# Fitting a minibinder to a cAMP phosphodiesterase

An asparagine stands out among the hydrophobic side chains of one helix in the cAMP phosphodiesterase from Synechococcales. It lay at the heart of the site occupied by a 63-residue, three-helix minibinder. Nothing was tested at the bench: all structures and binding effects here are a model's predictions.

Target sequence: MRQHGAAPLSQSVPTSRLSLQKAIRTGLLLAALPLNISTAFAQGAGGATSPATAVEIERMVSIASINMCILSKSKVPFMTAMQANMVPMVSYIKEVNGSKISGVKDGQALTSEEVANGLAMQLLPVVGVRCGKDLPQDYKKEVTKAEKLLKGQ

Starting binder: MKKSEKEMIEMLKELKEQIDEDKNDDDVDDDDLRELGEEMFRFLFAAAKSGNNELLQKLVALF

Structure prediction before any mutation:
């Protein structure tokens, strides 16, 4: 009988090895998608950029809110789930829209922090409505905080 | 992308199952979970961009 089980488990197999297997599996799922998706994320500076419209922002926020609901059901910590959605949204707005949002700062380029803060204020109320009453406490705390800030404005 | 609605739902469920497994795995840290969450965002974004907005609404009802 091989001693395979004893060596990997007794060494607390490095996270990178386990992550590699899961990255390969996840990569196979994404490889079934059209090449256009990867090109869209990579092509942000391929031509003239234009400010993100309110519709584009609402679409991304809607997608992120669905993902937040899914991750919350898996008990992923709020900050981890928030970063998982914020990083790709901010990157997309930077690469595709030149960090510009219509109607914000007269269309001037925003910092990544300004973009992230604005997205969070739009995203968190939607998470509160969409994901329902069973949100974990760390999610509810942040949703409530965002809702209070919006009311005080 | 033209995939059957069933195939896209199954792919999403498999990705969620991987997240669930990793959440309970002591060898997986928050950076690994974040990376999987980013993959989930990219998958959902791609599904919405392919014109499957009705599918996206059905996915909300599943979770």
């Amino acid at each position: 009988m091989r001693q395979h089980g004893a060596a990997p488990l007794s060494q607390s197999v490095p996270t990178s090895r386990l992550s590699l297997q899961k990255a390969i599996r996840t990569g196979l799922l994404l490889a079934a998608l059209p090449l256009n998706i990867s090109t869209a994320f990579a092509q942000g500076a391929g031509g003239a950029t234009s400010p993100a419209t309110a519709v584009e922002i609402e679409r991304m926020v809607s997608i992120a809110s669905i993902n937040m609901c899914i991750l919350s059901k898996s008990k992923v910590p709020f900050m981890t789930a928030m970063q998982a959605n914020m990083v790709p949204m901010v990157s997309y707005i930077k690469e595709v829209n030149g960090s510009k949002i219509s109607g914000v700062k007269d269309g001037q380029a925003l910092t990544s922090e300004e973009v992230a803060n604005g997205l969070a204020m739009q995203l968190l109320p939607v998470v509160g409505v969409r994901c329902g009453k069973d949100l974990p406490q760390d999610y509810k705390k942040e949703v409530t905080k965002a809702e209070k800030l919006l009311k005080g404005q | 992308m033209k995939k059957s609605e069933k195939e896209m739902i199954e792919m999403l469920k498999e990705l969620k199952e991987q997240i669930d497994e990793d959440k309970n795995d002591d060898d997986v840290d928050d950076d690994d979970l974040r990376e999987l969450g980013e993959e989930m965002f990219r998958f959902l974004f791609a599904a919405a961009k392919s014109g499957n907005n009705e599918l996206l609404q059905k996915l909300v009802a599943l979770f």

That asparagine, target Asn67, hydrogen-bonded to the backbone of binder Gly37. Nearby, binder Phe41 and Phe45 rested on a largely nonpolar surface, while the first helix reached target Ser74. Each design below changed the incumbent, the best binder up to that point, and was judged against it.

## 1. p.Glu14Lys + p.Asp20Ser + p.Asp30Asn

This design was expected to be a much weaker binder. In the first helix, Asp20 had hydrogen-bonded to target Ser74, whereas the shorter serine found no steady partner. Binder position 14 lost a marginal contact, and position 30 still only grazed the target. The binder shifted, also breaking its Lys16 bond to target Ser74 and its Asp22 salt bridge to target Lys22. Losing hold of Ser74 was a plausible cause, though the changes were not separated.

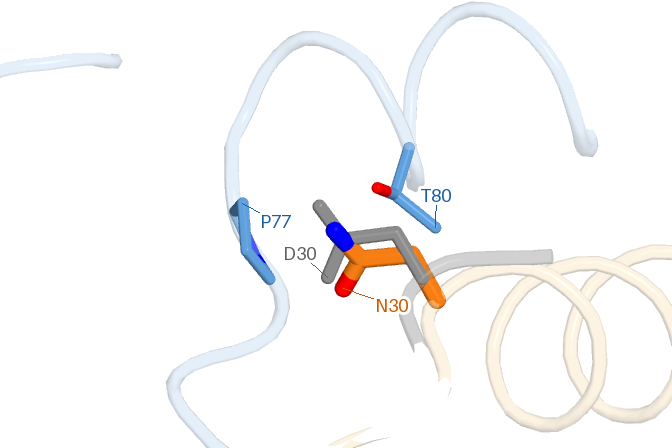
The p.Asp30Asn change, with the old side chain in gray, the new one in orange, and target Pro77 and Thr80 in blue. Each close-up shows one of several predicted models, with close polar atoms joined by dashes; some don't hold up in repeat predictions, and the text doesn't count them.

## 2. p.Lys23Val

The prediction was a stronger binder, and this became the incumbent. At the end of the first helix, lysine had lain against target Lys75 and Val76, while valine touched only Val76. A compact nonpolar group probably suited that neighbor, and removing a positive charge beside Lys75 may also have helped.

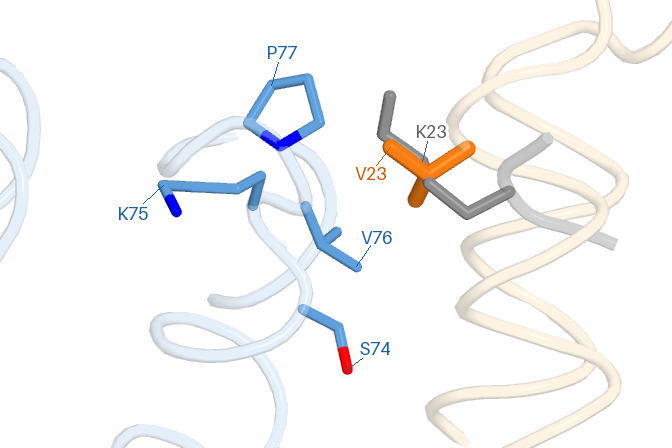
The p.Lys23Val change beside target Ser74, Lys75, Val76 and Pro77.

## 3. p.Lys16Gln + p.Gln18Phe

A much weaker binder was expected from these first-helix changes. Gln16 stayed against target Ile70 and bonded to its backbone, but gave up lysine's hydrogen bond to target Ser74. Phe18 leaned on target Arg25, where glutamine had only brushed target Lys22. A lost Ser74 bond was again a suspect, though an aromatic ring among charged neighbors could also have been costly.

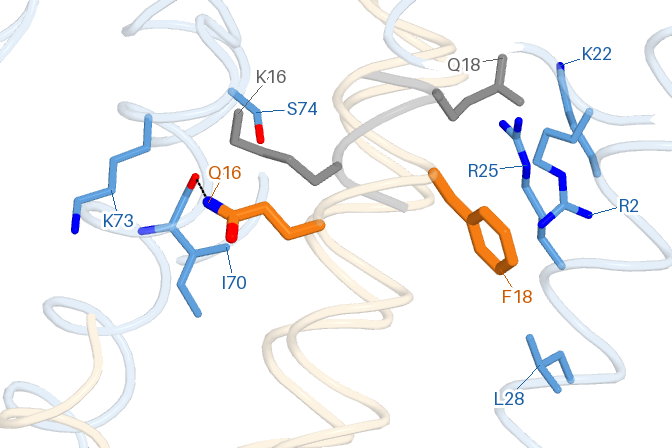
The p.Lys16Gln + p.Gln18Phe changes, with target residues including Lys22, Arg25, Ile70 and Ser74.

## 4. p.Glu39Asn + p.Phe41Trp + p.Lys49Leu

Predicted binding hardly moved, so the incumbent stayed. Along the second helix, Trp41 kept phenylalanine's contacts, including target Ile63, Pro88 and Met89, and added Met60. Asn39 settled against target Leu30, and Leu49 against target Arg59. The site apparently had room for a larger ring, but the added contacts brought no net gain.

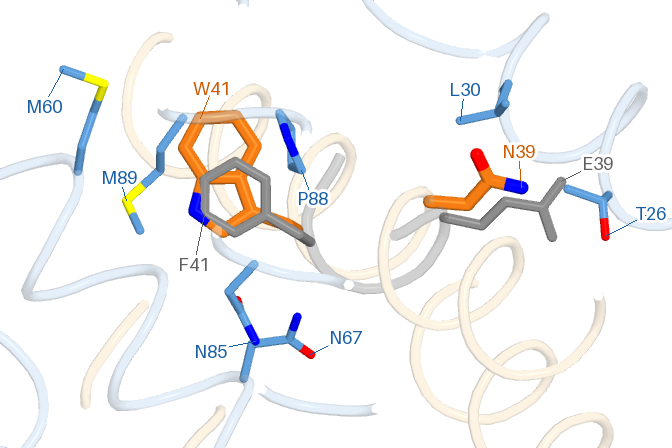
The p.Glu39Asn + p.Phe41Trp changes, with target residues including Leu30, Met60, Pro88 and Met89.

## 5. p.Arg34Ala + p.Ala48Asp + p.Val60Ile

This combination was expected to be a stronger binder and was carried forward. In the second helix, Asp48 kept alanine's contact with target Ile63 and added a salt bridge to target Arg59, while Ala34 still touched target Gln83 but no longer Ala84. In the third helix, Ile60 met target Ile66 as valine had.

Hydrogen bonds also appeared from binder Asp31 to target Gln83 and from binder Lys49 to target Tyr92. The new charge pair was an attractive explanation, but no single change could claim the gain.

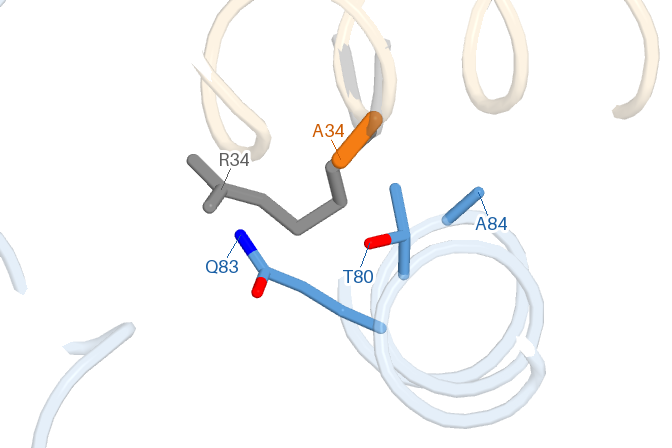
The p.Arg34Ala change near target Thr80, Gln83 and Ala84, with the old binder overlaid on the new pose.

## 6. p.Ser4Thr + p.Asp30Asn + p.Arg42Ile

The design was expected to bind about as well as the incumbent and was not kept. Position 4, in the first helix, stayed clear of the target. In the second helix, marginal contacts gave way to closer ones, with Asn30 on target Thr80 and Ile42 on target Ile37, and the binder shifted without evident benefit.

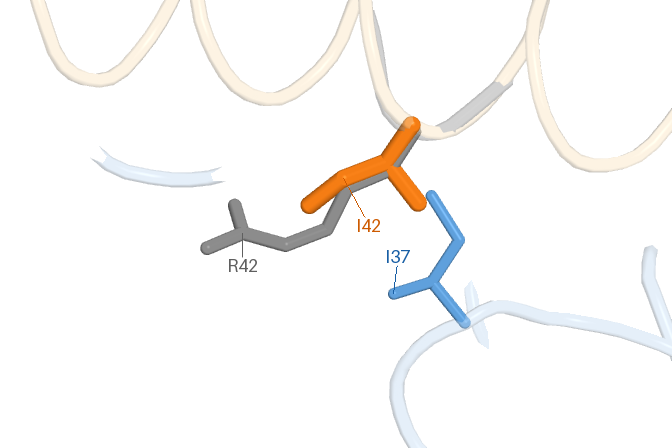
The p.Arg42Ile change beside target Ile37, with the old binder overlaid on the new pose.

## 7. p.Asp31Asn + p.Glu35Asp + p.Phe41Gln

These second-helix changes were expected to give a weaker binder. Binder Phe41 had nestled among target Ile63, Ala64, Pro88 and Met89. Glutamine kept only Pro88 of those and bonded to the backbone of target Asn85. Asn31 preserved the bond to target Gln83, and Asp35 gained a salt bridge to target Arg17, but the binder moved and its Phe45 and Lys49 let go of target Tyr92. The new polar contacts probably could not replace a ring on a hydrophobic patch.

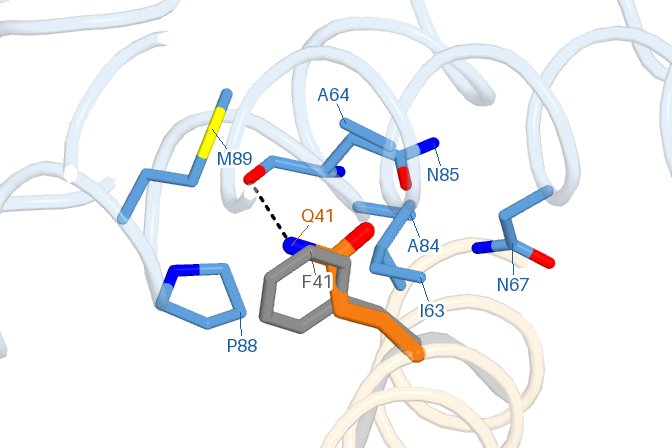
The p.Phe41Gln change among target residues including Ile63, Ala64, Asn85, Pro88 and Met89.

## 8. p.Leu33Ile

Neither a stronger nor a weaker binder was expected, and leucine stayed. Both side chains reached from the second helix to target Val76 and Thr80, suggesting that branching mattered little here at this size.

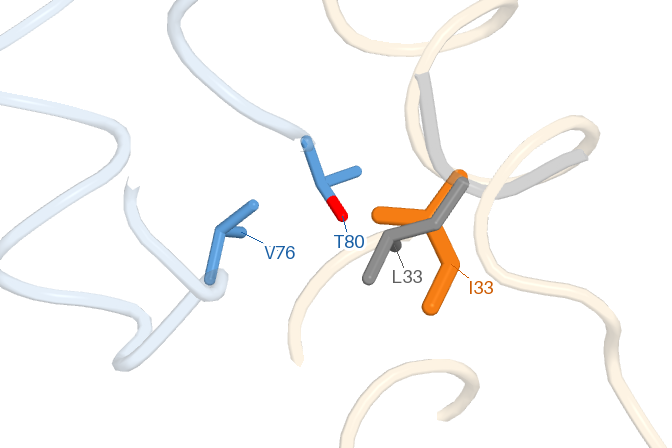
The p.Leu33Ile change against target Val76 and Thr80, with the old binder overlaid on the new pose.

## 9. p.Leu33Trp + p.Glu38Trp

The pair was expected to make a far weaker binder. Trp33 still met target Val76 and Thr80, while Trp38 kept target Pro88 but traded Ala84 and Val87 for Ser91. The binder shifted, losing the hydrogen bonds from its Gly37 to target Asn67 and its Asp31 to target Gln83. One or both bulky rings may have pushed the second helix out of its seat.

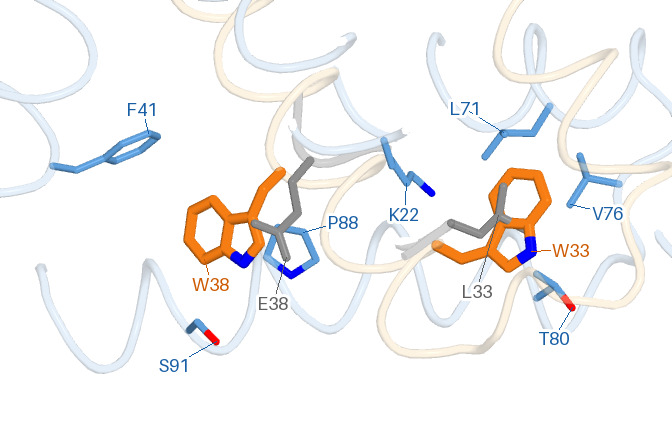
The p.Leu33Trp + p.Glu38Trp changes near target Val76, Thr80, Pro88 and Ser91, with the old binder overlaid on the new pose.

## 10. p.Glu10Ala + p.Arg42Ile

Expected binding was essentially level, leaving the incumbent in place. Neither residue at position 10, in the first helix, held a steady target contact. Ile42 exchanged arginine's glancing touch on target Pro88 for contact with the target's own Phe41, a nonpolar match that did not lift this design.

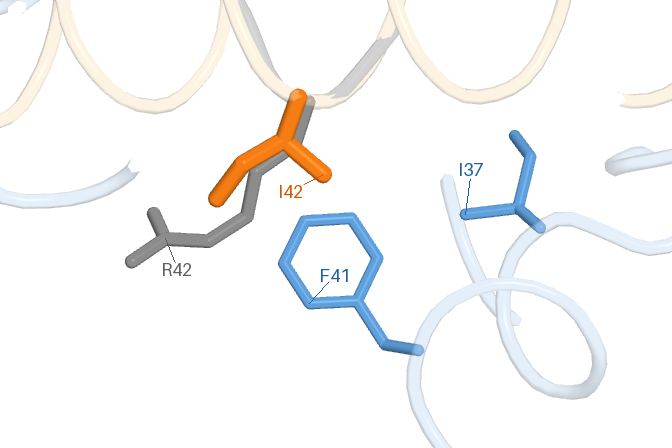
The p.Arg42Ile change near target Ile37 and Phe41, with the old binder overlaid on the new pose.

## 11. p.Glu38Ser

A binder of similar strength was expected, and the change was dropped. Glutamate had stretched from the second helix across target Ala84, Val87 and Pro88. Serine kept Pro88 and hydrogen-bonded to the backbone of Ala84, perhaps making up for its smaller surface.

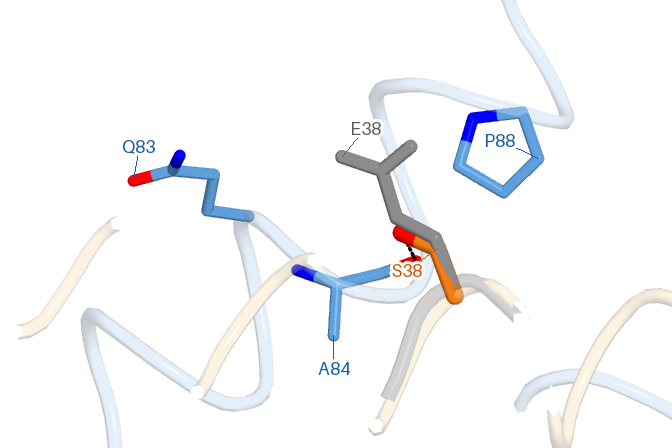
The p.Glu38Ser change near target Gln83, Ala84 and Pro88, with the old binder overlaid on the new pose.

## 12. p.Asp32Thr + p.Gly37Phe + p.Asp48Trp

This second-helix design was expected to be a much weaker binder. It could not be placed reliably on the target, so only the old contacts offered clues. Gly37 had brought its backbone up to target Asn67, probably leaving no room for a ring, and tryptophan could not reproduce Asp48's salt bridge to target Arg59. Asp32 had lacked a steady partner.

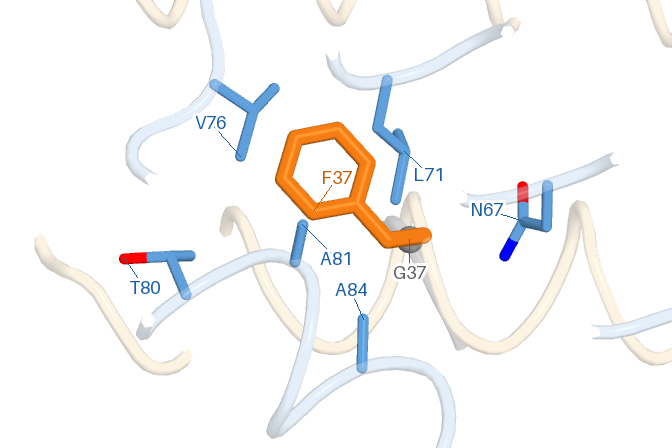
The p.Gly37Phe change overlaid on the earlier design's pose, among target residues including Asn67, Leu71 and Ala84.

## 13. p.Val23Asn + p.Glu35Leu

Here the expectation was a weaker binder. Asn23 retained valine's contact with target Val76 and added hydrogen bonds to the backbone of target Ser74 and Lys75. Position 35, in the second helix, had no steady contact before or after. The contacts did not explain the decline.

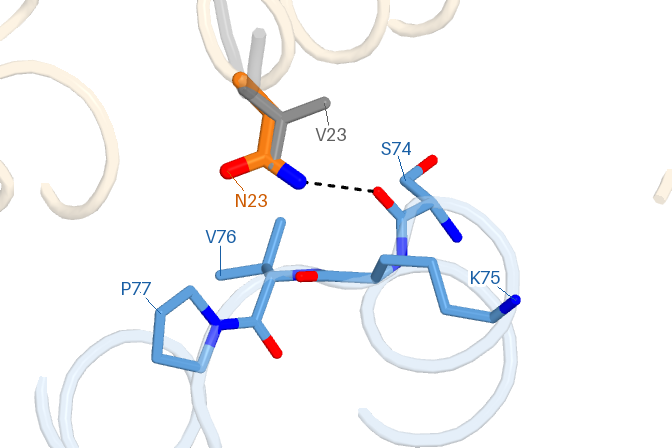
The p.Val23Asn change beside target Ser74, Lys75, Val76 and Pro77, with the old binder overlaid on the new pose.

## 14. p.Ile19Gln + p.Asp32Asn

Together these were expected to produce a far weaker binder. Ile19, in the first helix, had rested on target Leu71, whereas glutamine only skimmed target Leu20. Position 32 remained without a partner. As the binder shifted, its Lys16 and Asp20 both lost their bonds to target Ser74, suggesting that the hydrophobic isoleucine had helped hold them in register.

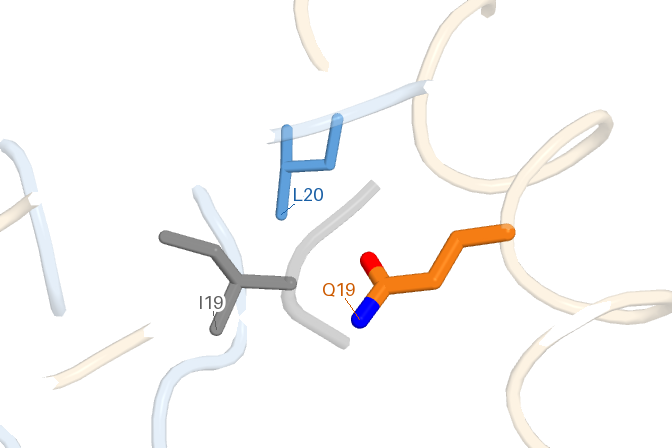
The p.Ile19Gln change near target Leu20, with the old binder overlaid on the new pose.

## 15. p.Leu12Phe + p.Arg42Ile

This design was expected to be a stronger binder and replaced the incumbent. Leu12, in the first helix, had made no steady target contact, but the larger phenylalanine reached target Ile70. Ile42 lay against target Ile37, and binder Asp32 gained a salt bridge to target Lys22. Since p.Arg42Ile had brought no gain in designs 6 and 10, Phe12 seemed the likelier contributor, although it was never tried alone.

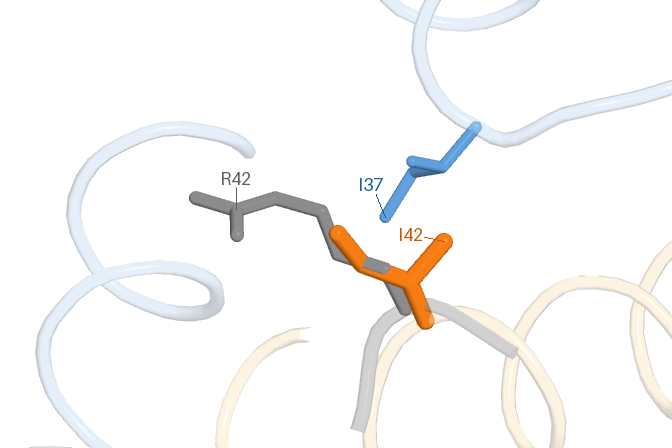
The p.Arg42Ile change next to target Ile37, with the old binder overlaid on the new pose.

## 16. p.Asp30Asn

On its own, this change was expected to leave binding much as it was, and it was not adopted. Early in the second helix, Asn30 sat more closely on target Thr80, while binder Asp32 lost its salt bridge to target Lys22. The level result suggested that design 1 had suffered from its other changes.

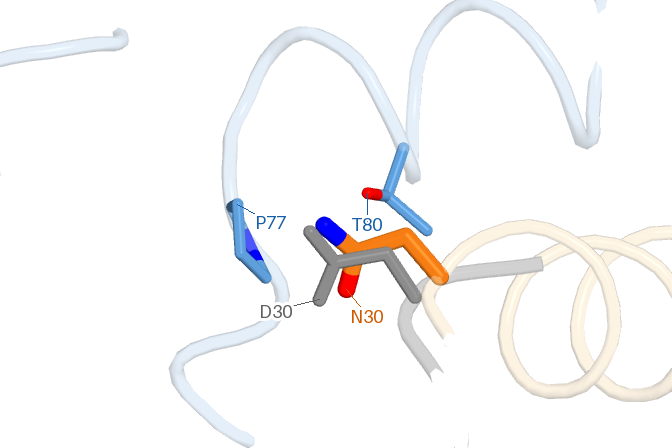
The p.Asp30Asn change beside target Pro77 and Thr80.

## What this target wants from a binder

Design 15 was the best overall, carrying p.Leu12Phe + p.Lys23Val + p.Arg34Ala + p.Arg42Ile + p.Ala48Asp + p.Val60Ile. It was expected to be a much stronger binder than the start, and its interface was predicted with confidence.

Final binder: MKKSEKEMIEMFKELKEQIDEDVNDDDVDDDDLAELGEEMFIFLFAADKSGNNELLQKLIALF

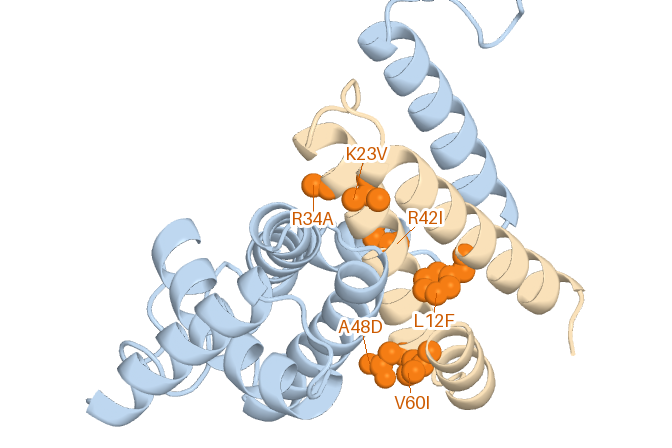
The final complex, with the target in pale blue, the binder in pale orange, and side chains that differ from the start as orange spheres.

The predictions favored a closely seated second helix, with glycine at binder position 37 against target Asn67 and an aromatic ring at 41 on the patch around target Ile63 and Met89. On the first helix they favored hydrophobic residues at 12, 19 and 23, facing target Ile70, Leu71 and Val76, with Lys16 and Asp20 bonded to target Ser74. An acid at binder position 48, opposite target Arg59, belonged to a favored combination with Ala34 and Ile60.

The binder tolerated Asn30, Ile33 and Ser38 individually. The predictions disfavored designs with polar residues at 19, 23 or 41, large rings at both 33 and 38 or both 37 and 48, or broken bonds to target Ser74, though each of those results came from grouped changes. Extra contacts alone were a poor guide to predicted strength.